# Nanobody substitutions at a charged and nonpolar site on a DUF5659 protein

The site on the DUF5659 domain-containing protein from Desulfuromonadia posed a mixed chemical problem: charged side chains, which are costly to strip of water, lay alongside nonpolar ones on a surface of helices, strands and loops. Nanobody variants were ranked against this site, each compared with the working design, the best one up to that point. Every structure and every verdict on binding came from computation, not measurement.

Target sequence: MKTFETESIDLAAFLTAAGNPPTVYLKPNASRALFEFTETEELREAIVSYERGAALPAKKLLTTRSALYREASRVVREGGGR

Starting nanobody: QVQLQESGGGLVQPGGSLRLSCAASGFTINDYGMSWVRQAPGEGREWVSYIMPGIDITYYADSVKGRFTIARDNVKNTLYLLMDSLKSDDTAVYYCARRRRGLRGIDYDENYDVWGQGTQVTVSS

This is the structural model for those sequences.
Amino acid sequence: MKTFETESIDLAAFLTAAGNPPTVYLKPNASRALFEFTETEELREAIVSYERGAALPAKKLLTTRSALYREASRVVREGGGR
Amino acid sequence: QVQLQESGGGLVQPGGSLRLSCAASGFTINDYGMSWVRQAPGEGREWVSYIMPGIDITYYADSVKGRFTIARDNVKNTLYLLMDSLKSDDTAVYYCARRRRGLRGIDYDENYDVWGQGTQVTVSS
């Protein structure tokens, strides 16, 4: 199954808040986490929506972003997956 | 000392409702991604639902969307699965599981490092 990955927390937060499940992982020797999504038709539509300036409830987006930031920080601190 | 213990299973009629609980000890449930996974007789395990660490963003298998709700109570350090509109196909042992940090995917069994013993849900007429 194909995946979409991004280092952009803004895009990742939008995609997550739009209902696309993420994973957060760290490549070997990387200092920044990646946000990975399964590449579905729903995800591609969400990316297009983001590119076109789609609106989401601000609190949902901001709390999602904060949660992803915290998880990414933990992943980097703990060394991530193997 | 890290432990998960499920409860709340039982026998229920088709169309009925049930709430499963999963009490966590030895760790803070809000710090980890958590899932419900079920296993029907003679079948492999089927991922059911996931809740993200630190935020109430939830995901569901297509087979349970609109009928099941995953929830977390941080005061009681407990995970819940609220099951409505139960069908015979929902008959299974239900497990809660804690996701390992930093791995890819939410629906692979190998990405979970703590499992409860399971609770039986039986839906029959």

Numbering is sequential along each chain and follows no antibody scheme. Initially, the binder's CDR2 loop lay against target Pro21, Pro22 and nearby helical residues, while CDR3 reached glutamates on the target's strands and on a helix.

## 1. Arg104 to Phe

Predicted affinity fell sharply when binder Arg104 in CDR3 became Phe. The arginine had formed salt bridges with target Glu5 and Glu36 and rested against Tyr25. No reliable pose emerged with Phe, probably because a neutral ring cannot pair with carboxylates.

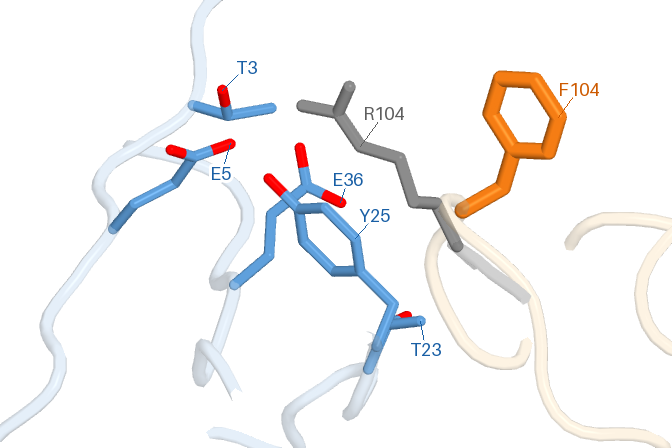
Arg104 to Phe is shown with the old side chain gray, the new one orange, and target residues including Glu5, Tyr25 and Glu36 blue. Each close-up shows one of several predicted models, with close polar atoms joined by dashes; the text counts only contacts that most of the models share.

## 2. Arg101 to Gly

Arg101 to Gly, also in CDR3, scored far below the working design. Arg101 had lain along target Glu71, Arg74, Val75 and Glu78, pairing with both glutamates. The variant could not be placed with confidence; glycine may have both uncovered this helix and loosened the binder's loop.

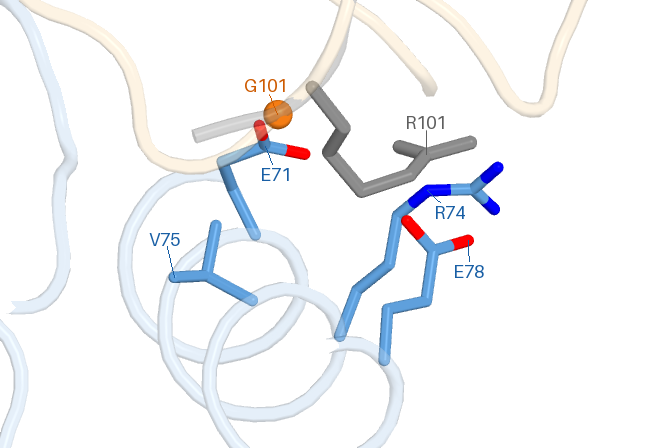
Arg101 to Gly is shown with target Glu71, Arg74, Val75 and Glu78.

## 3. Arg101 to Leu

Arg101 to Leu left computed binding about level and was not adopted. Leucine still touched target Arg74, Val75 and Glu78, giving up both salt bridges but removing a like charge near Arg74. Elsewhere, binder Tyr59 and Arg99 gained hydrogen bonds, while binder Asp31 lost its salt bridge to Arg74. Set beside glycine, this suggested that covering the helix mattered more than charge.

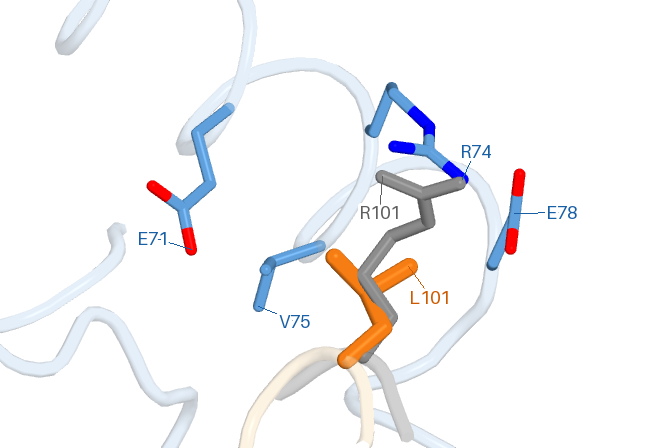
Arg101 to Leu appears beside target Glu71, Arg74, Val75 and Glu78.

## 4. Pro53 to His

With Pro53 to His in CDR2, the nanobody was expected to be a much weaker binder. Proline had sat against target Glu71, whereas histidine gave no dependable pose. Added bulk or the loss of proline's backbone restraint could have been responsible.

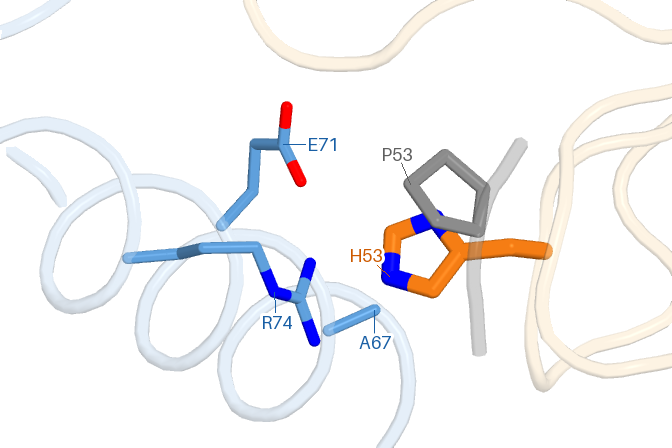
Pro53 to His is drawn with target Ala67, Glu71 and Arg74.

## 5. Arg104 to Asn

Computed binding went down steeply with Arg104 to Asn, and the complex became uncertain. Asparagine can form hydrogen bonds, but it presumably lacked the reach and charge that had linked arginine to target Glu5 and Glu36.

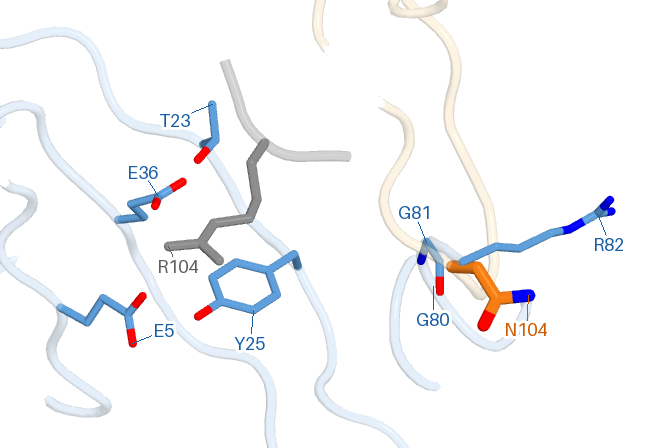
Arg104 to Asn is overlaid on the earlier pose near target Glu5, Tyr25 and Glu36.

## 6. Gly105 to Asp

Gly105 to Asp in CDR3 scored below the working design. Glycine had only grazed target Thr23 and Glu36, and the variant had no well-defined placement. Aspartate may have been repelled by Glu36 or restricted the loop's backbone.

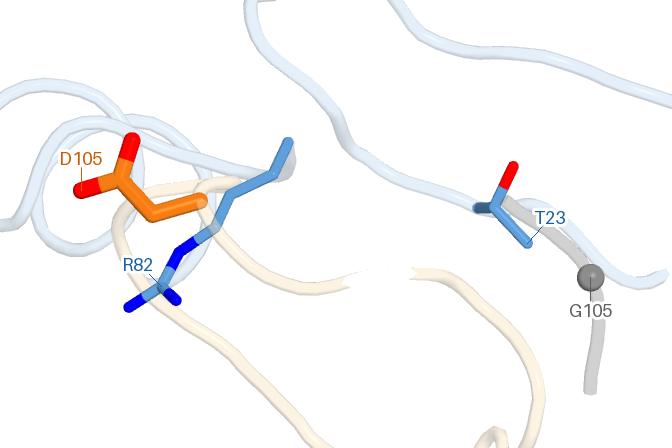
Gly105 to Asp is overlaid on the earlier pose beside target Thr23 and Arg82.

## 7. Tyr59 to Ile

Tyr59 to Ile in CDR2 caused a large fall in predicted affinity. Tyrosine had leaned on target Pro21 and Pro22, and no trustworthy pose remained with isoleucine. A branched, wholly nonpolar side chain may have suited this target loop poorly.

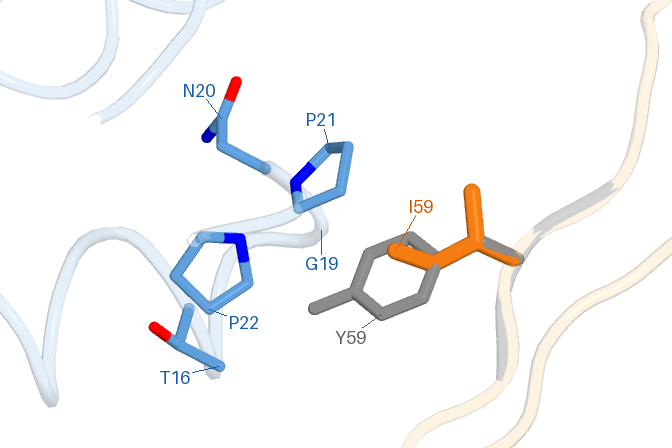
Tyr59 to Ile is superimposed on the earlier pose near target Asn20, Pro21 and Pro22.

## 8. Met52 to Gly

Changing Met52 to Gly in CDR2 sent computed binding far down. Methionine had contacted target Pro22, and without it the binding geometry was unresolved. Lost nonpolar packing and a more flexible backbone were both plausible causes.

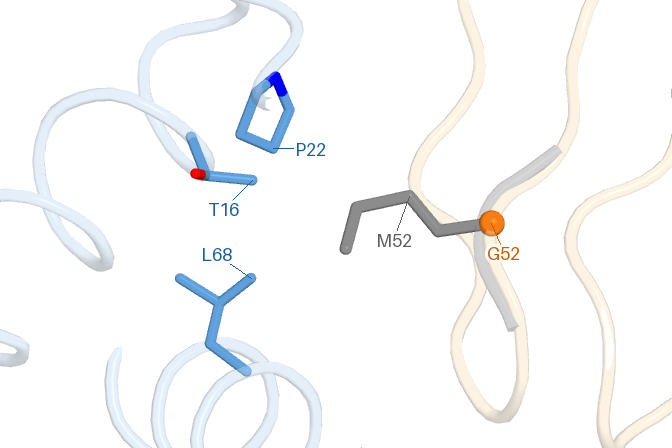
Met52 to Gly is laid onto the earlier pose with target Thr16, Pro22 and Leu68.

## 9. Leu103 to Glu

Leu103 to Glu in CDR3 was expected to give a much weaker binder. Leucine had touched target Gly81, and the variant could not be positioned reliably. An added negative charge was perhaps unwelcome in a loop facing several target glutamates.

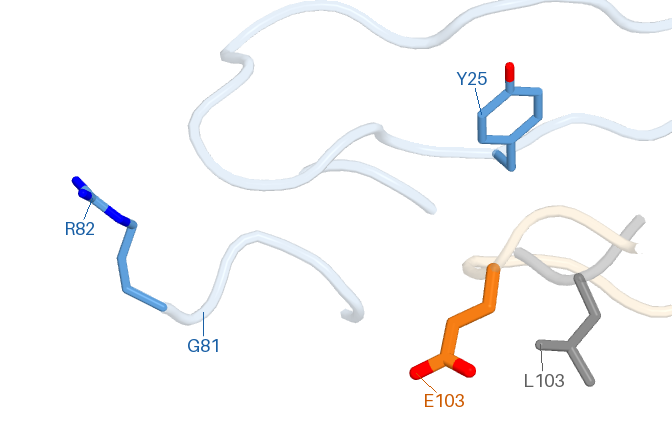
Leu103 to Glu is shown with target Tyr25, Gly81 and Arg82.

## 10. Arg104 to His

Predicted affinity fell with Arg104 to His, and no convincing pose was obtained. Shorter than arginine and mostly uncharged at neutral pH, histidine probably could not replace the salt bridges to target Glu5 and Glu36. The starting sequence remained the working design.

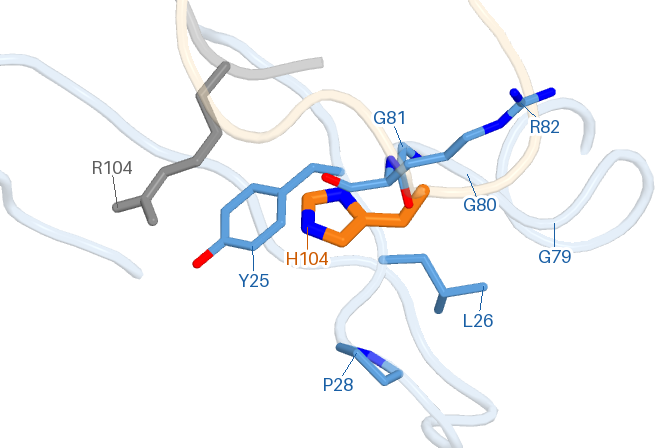
Arg104 to His is overlaid on the earlier pose near target Tyr25, Leu26 and Pro28.

## 11. Tyr59 to Thr

Predicted affinity rose sharply with Tyr59 to Thr, and this variant became the working design. Threonine kept contact with target Pro21 but not Pro22. Binder Met52 left Pro22 and reached target Leu68, while binder Arg99 settled against target Thr23. A smaller residue may have let the interface reseat, although the isoleucine result implied that shrinking alone was insufficient and that polarity or exact shape also counted.

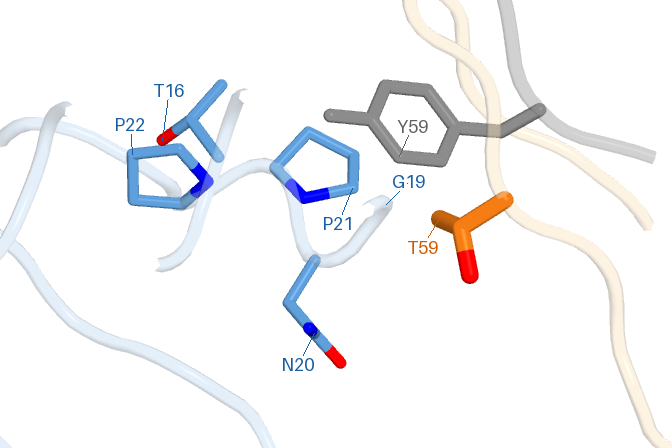
Tyr59 to Thr appears with target Thr16, Pro21 and Pro22.

## 12. Gly102 to Tyr

Gly102 to Tyr in CDR3 scored far below the new working design. There, glycine had made a backbone-to-backbone hydrogen bond with target Leu26, rather than with Gly81 as at the start. Tyrosine left the pose uncertain, possibly because its ring obstructed that close approach.

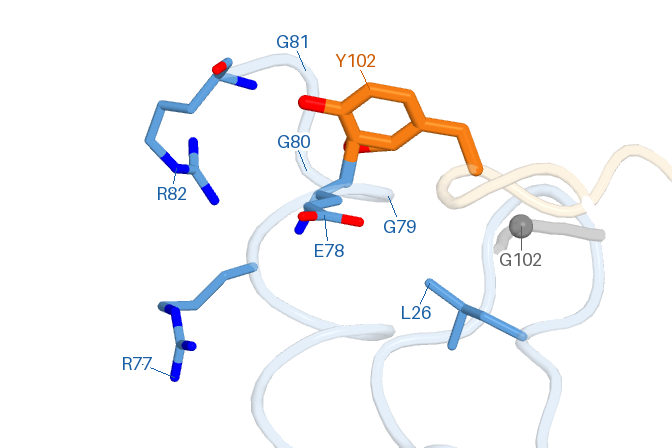
Gly102 to Tyr is drawn with target Leu26 and Arg77 through Arg82.

## 13. Arg104 to Glu

Computed binding dropped steeply with Arg104 to Glu. In the working design, arginine had lain against target Tyr25 and paired with Glu36. Reversing the charge yielded no reliable complex, consistent with repulsion replacing attraction.

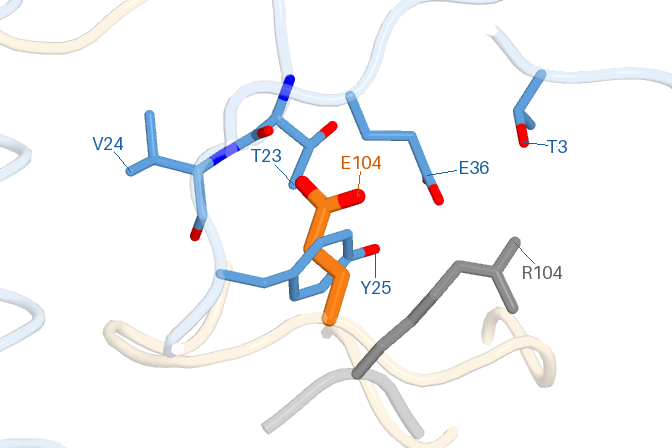
Arg104 to Glu is superimposed on the earlier pose beside target Thr23, Tyr25 and Glu36.

## 14. Leu103 to Ala

The Leu103 to Ala variant was expected to be a stronger binder and was carried forward. Leucine had by then been resting on target Leu26 and Pro28, whereas alanine only brushed Thr23 and Val24. Binder Arg104 gained a hydrogen bond to target Tyr25. A small neutral residue, unlike the earlier glutamate, may have helped its neighbor sit more favorably.

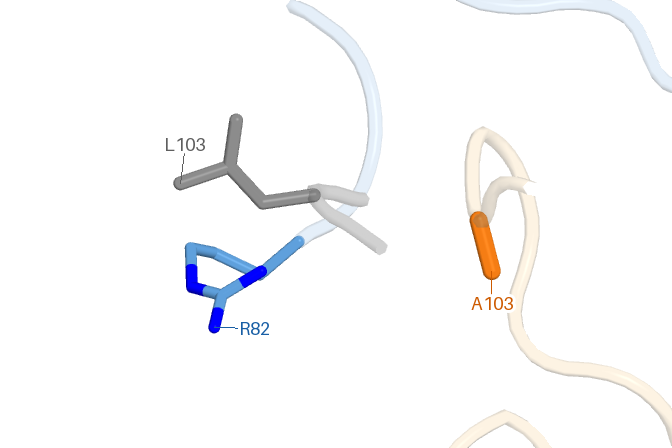
Leu103 to Ala is shown near target Arg82, with the old binder laid onto the new pose.

## 15. Thr59 to Tyr

Reverting Thr59 to Tyr lowered predicted affinity, so threonine stayed. Tyrosine spread from target Pro21 across Gly19 to Pro22 and hydrogen-bonded to the backbone of Thr16 and Asn20. Binder Ile57 and Ile106 also gained contacts, but Met52 and Ile57 both lost target Pro21, and Ile57 lost Thr16. The ring apparently made its own contacts at the expense of more useful neighboring ones.

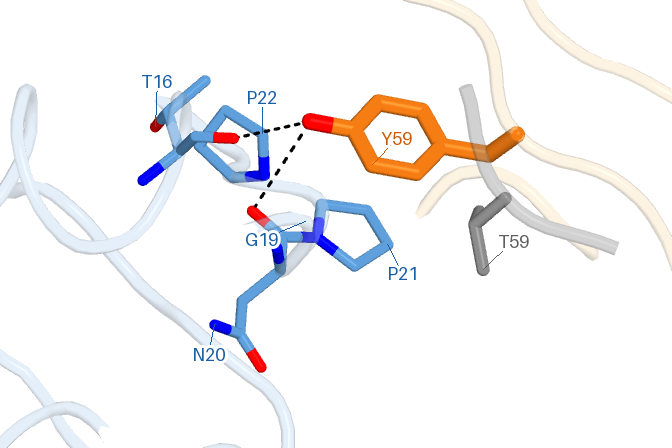
Thr59 to Tyr appears with target Thr16 and Gly19 through Pro22.

## 16. Ile57 to Leu

Ile57 to Leu in CDR2 scored far below the working design. Leucine retained target Thr16 and Pro21 and added Gly19, while binder Ile55 lost touch with target Thr63. These modest changes did not explain so large a drop.

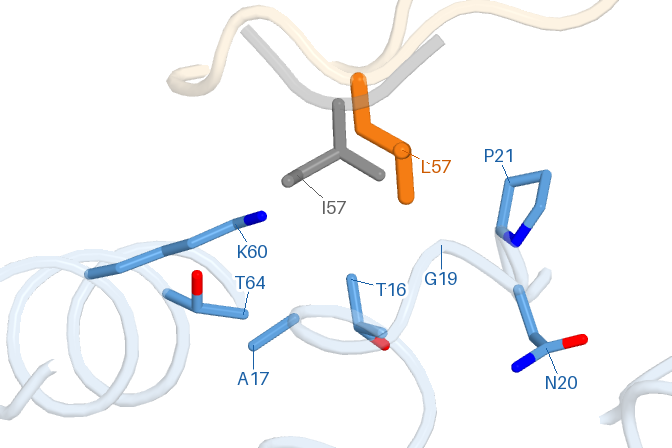
Ile57 to Leu is drawn with target Thr16, Gly19 and Pro21.

## 17. Arg99 to His

Computed binding went up with Arg99 to His in CDR3, and the substitution was kept. Both side chains lay against target Thr23, so the contacts offered no clear reason. A compact, largely neutral ring may have been less costly to hold there than a flexible cation.

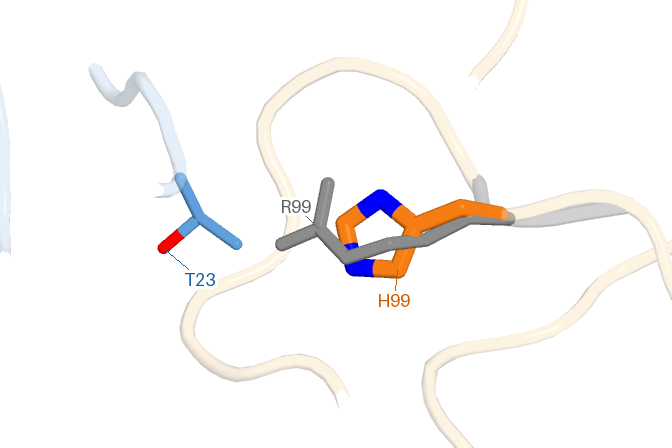
Arg99 to His is shown beside target Thr23.

## The final design and what the predictions favored

The best design combined Tyr59 to Thr, Leu103 to Ala and Arg99 to His. Its predicted affinity was far above that of the start, and its interface was modelled with confidence.

Final nanobody: QVQLQESGGGLVQPGGSLRLSCAASGFTINDYGMSWVRQAPGEGREWVSYIMPGIDITTYADSVKGRFTIARDNVKNTLYLLMDSLKSDDTAVYYCARHRRGARGIDYDENYDVWGQGTQVTVSS

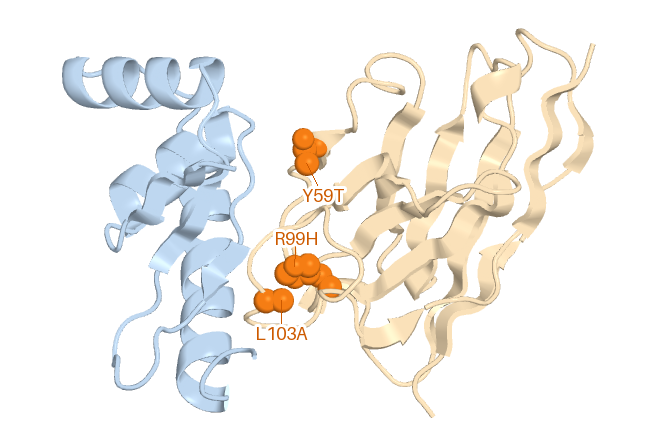
The final complex is shown with the target pale blue, the binder pale orange, and the side chains that differ from the start as orange spheres.

In CDR3, the predictions favored a long, positive side chain at binder position 104, where arginine paired with target Glu5 and Glu36 and outranked Phe, Asn, His and Glu. Position 101 appeared to need enough side chain to cover the target helix, with Arg or Leu serving. Small residues were preferred around them, namely Gly102, Ala103 and Gly105, the last hydrogen-bonding through its backbone to target Thr23. His99 was favored against that same threonine.

In CDR2, the models favored closely fitted, mostly nonpolar packing: binder Met52 and Ile57 on target Thr16 and Pro21, binder Pro53 against target Glu71, and a small polar Thr59 beside Pro21. Binder Tyr50 and Ile55 added packing and Asp31 paired with target Arg74, although none of these three was varied.

The predictions argued against acidic residues at binder positions 103 to 105, glycine at 52 or 101, a bulky ring at 53 or 102, isoleucine at 59, and even leucine at 57. At positions 59 and 103, they preferred a residue with fewer contacts of its own, seemingly because its neighbors then fitted the target better.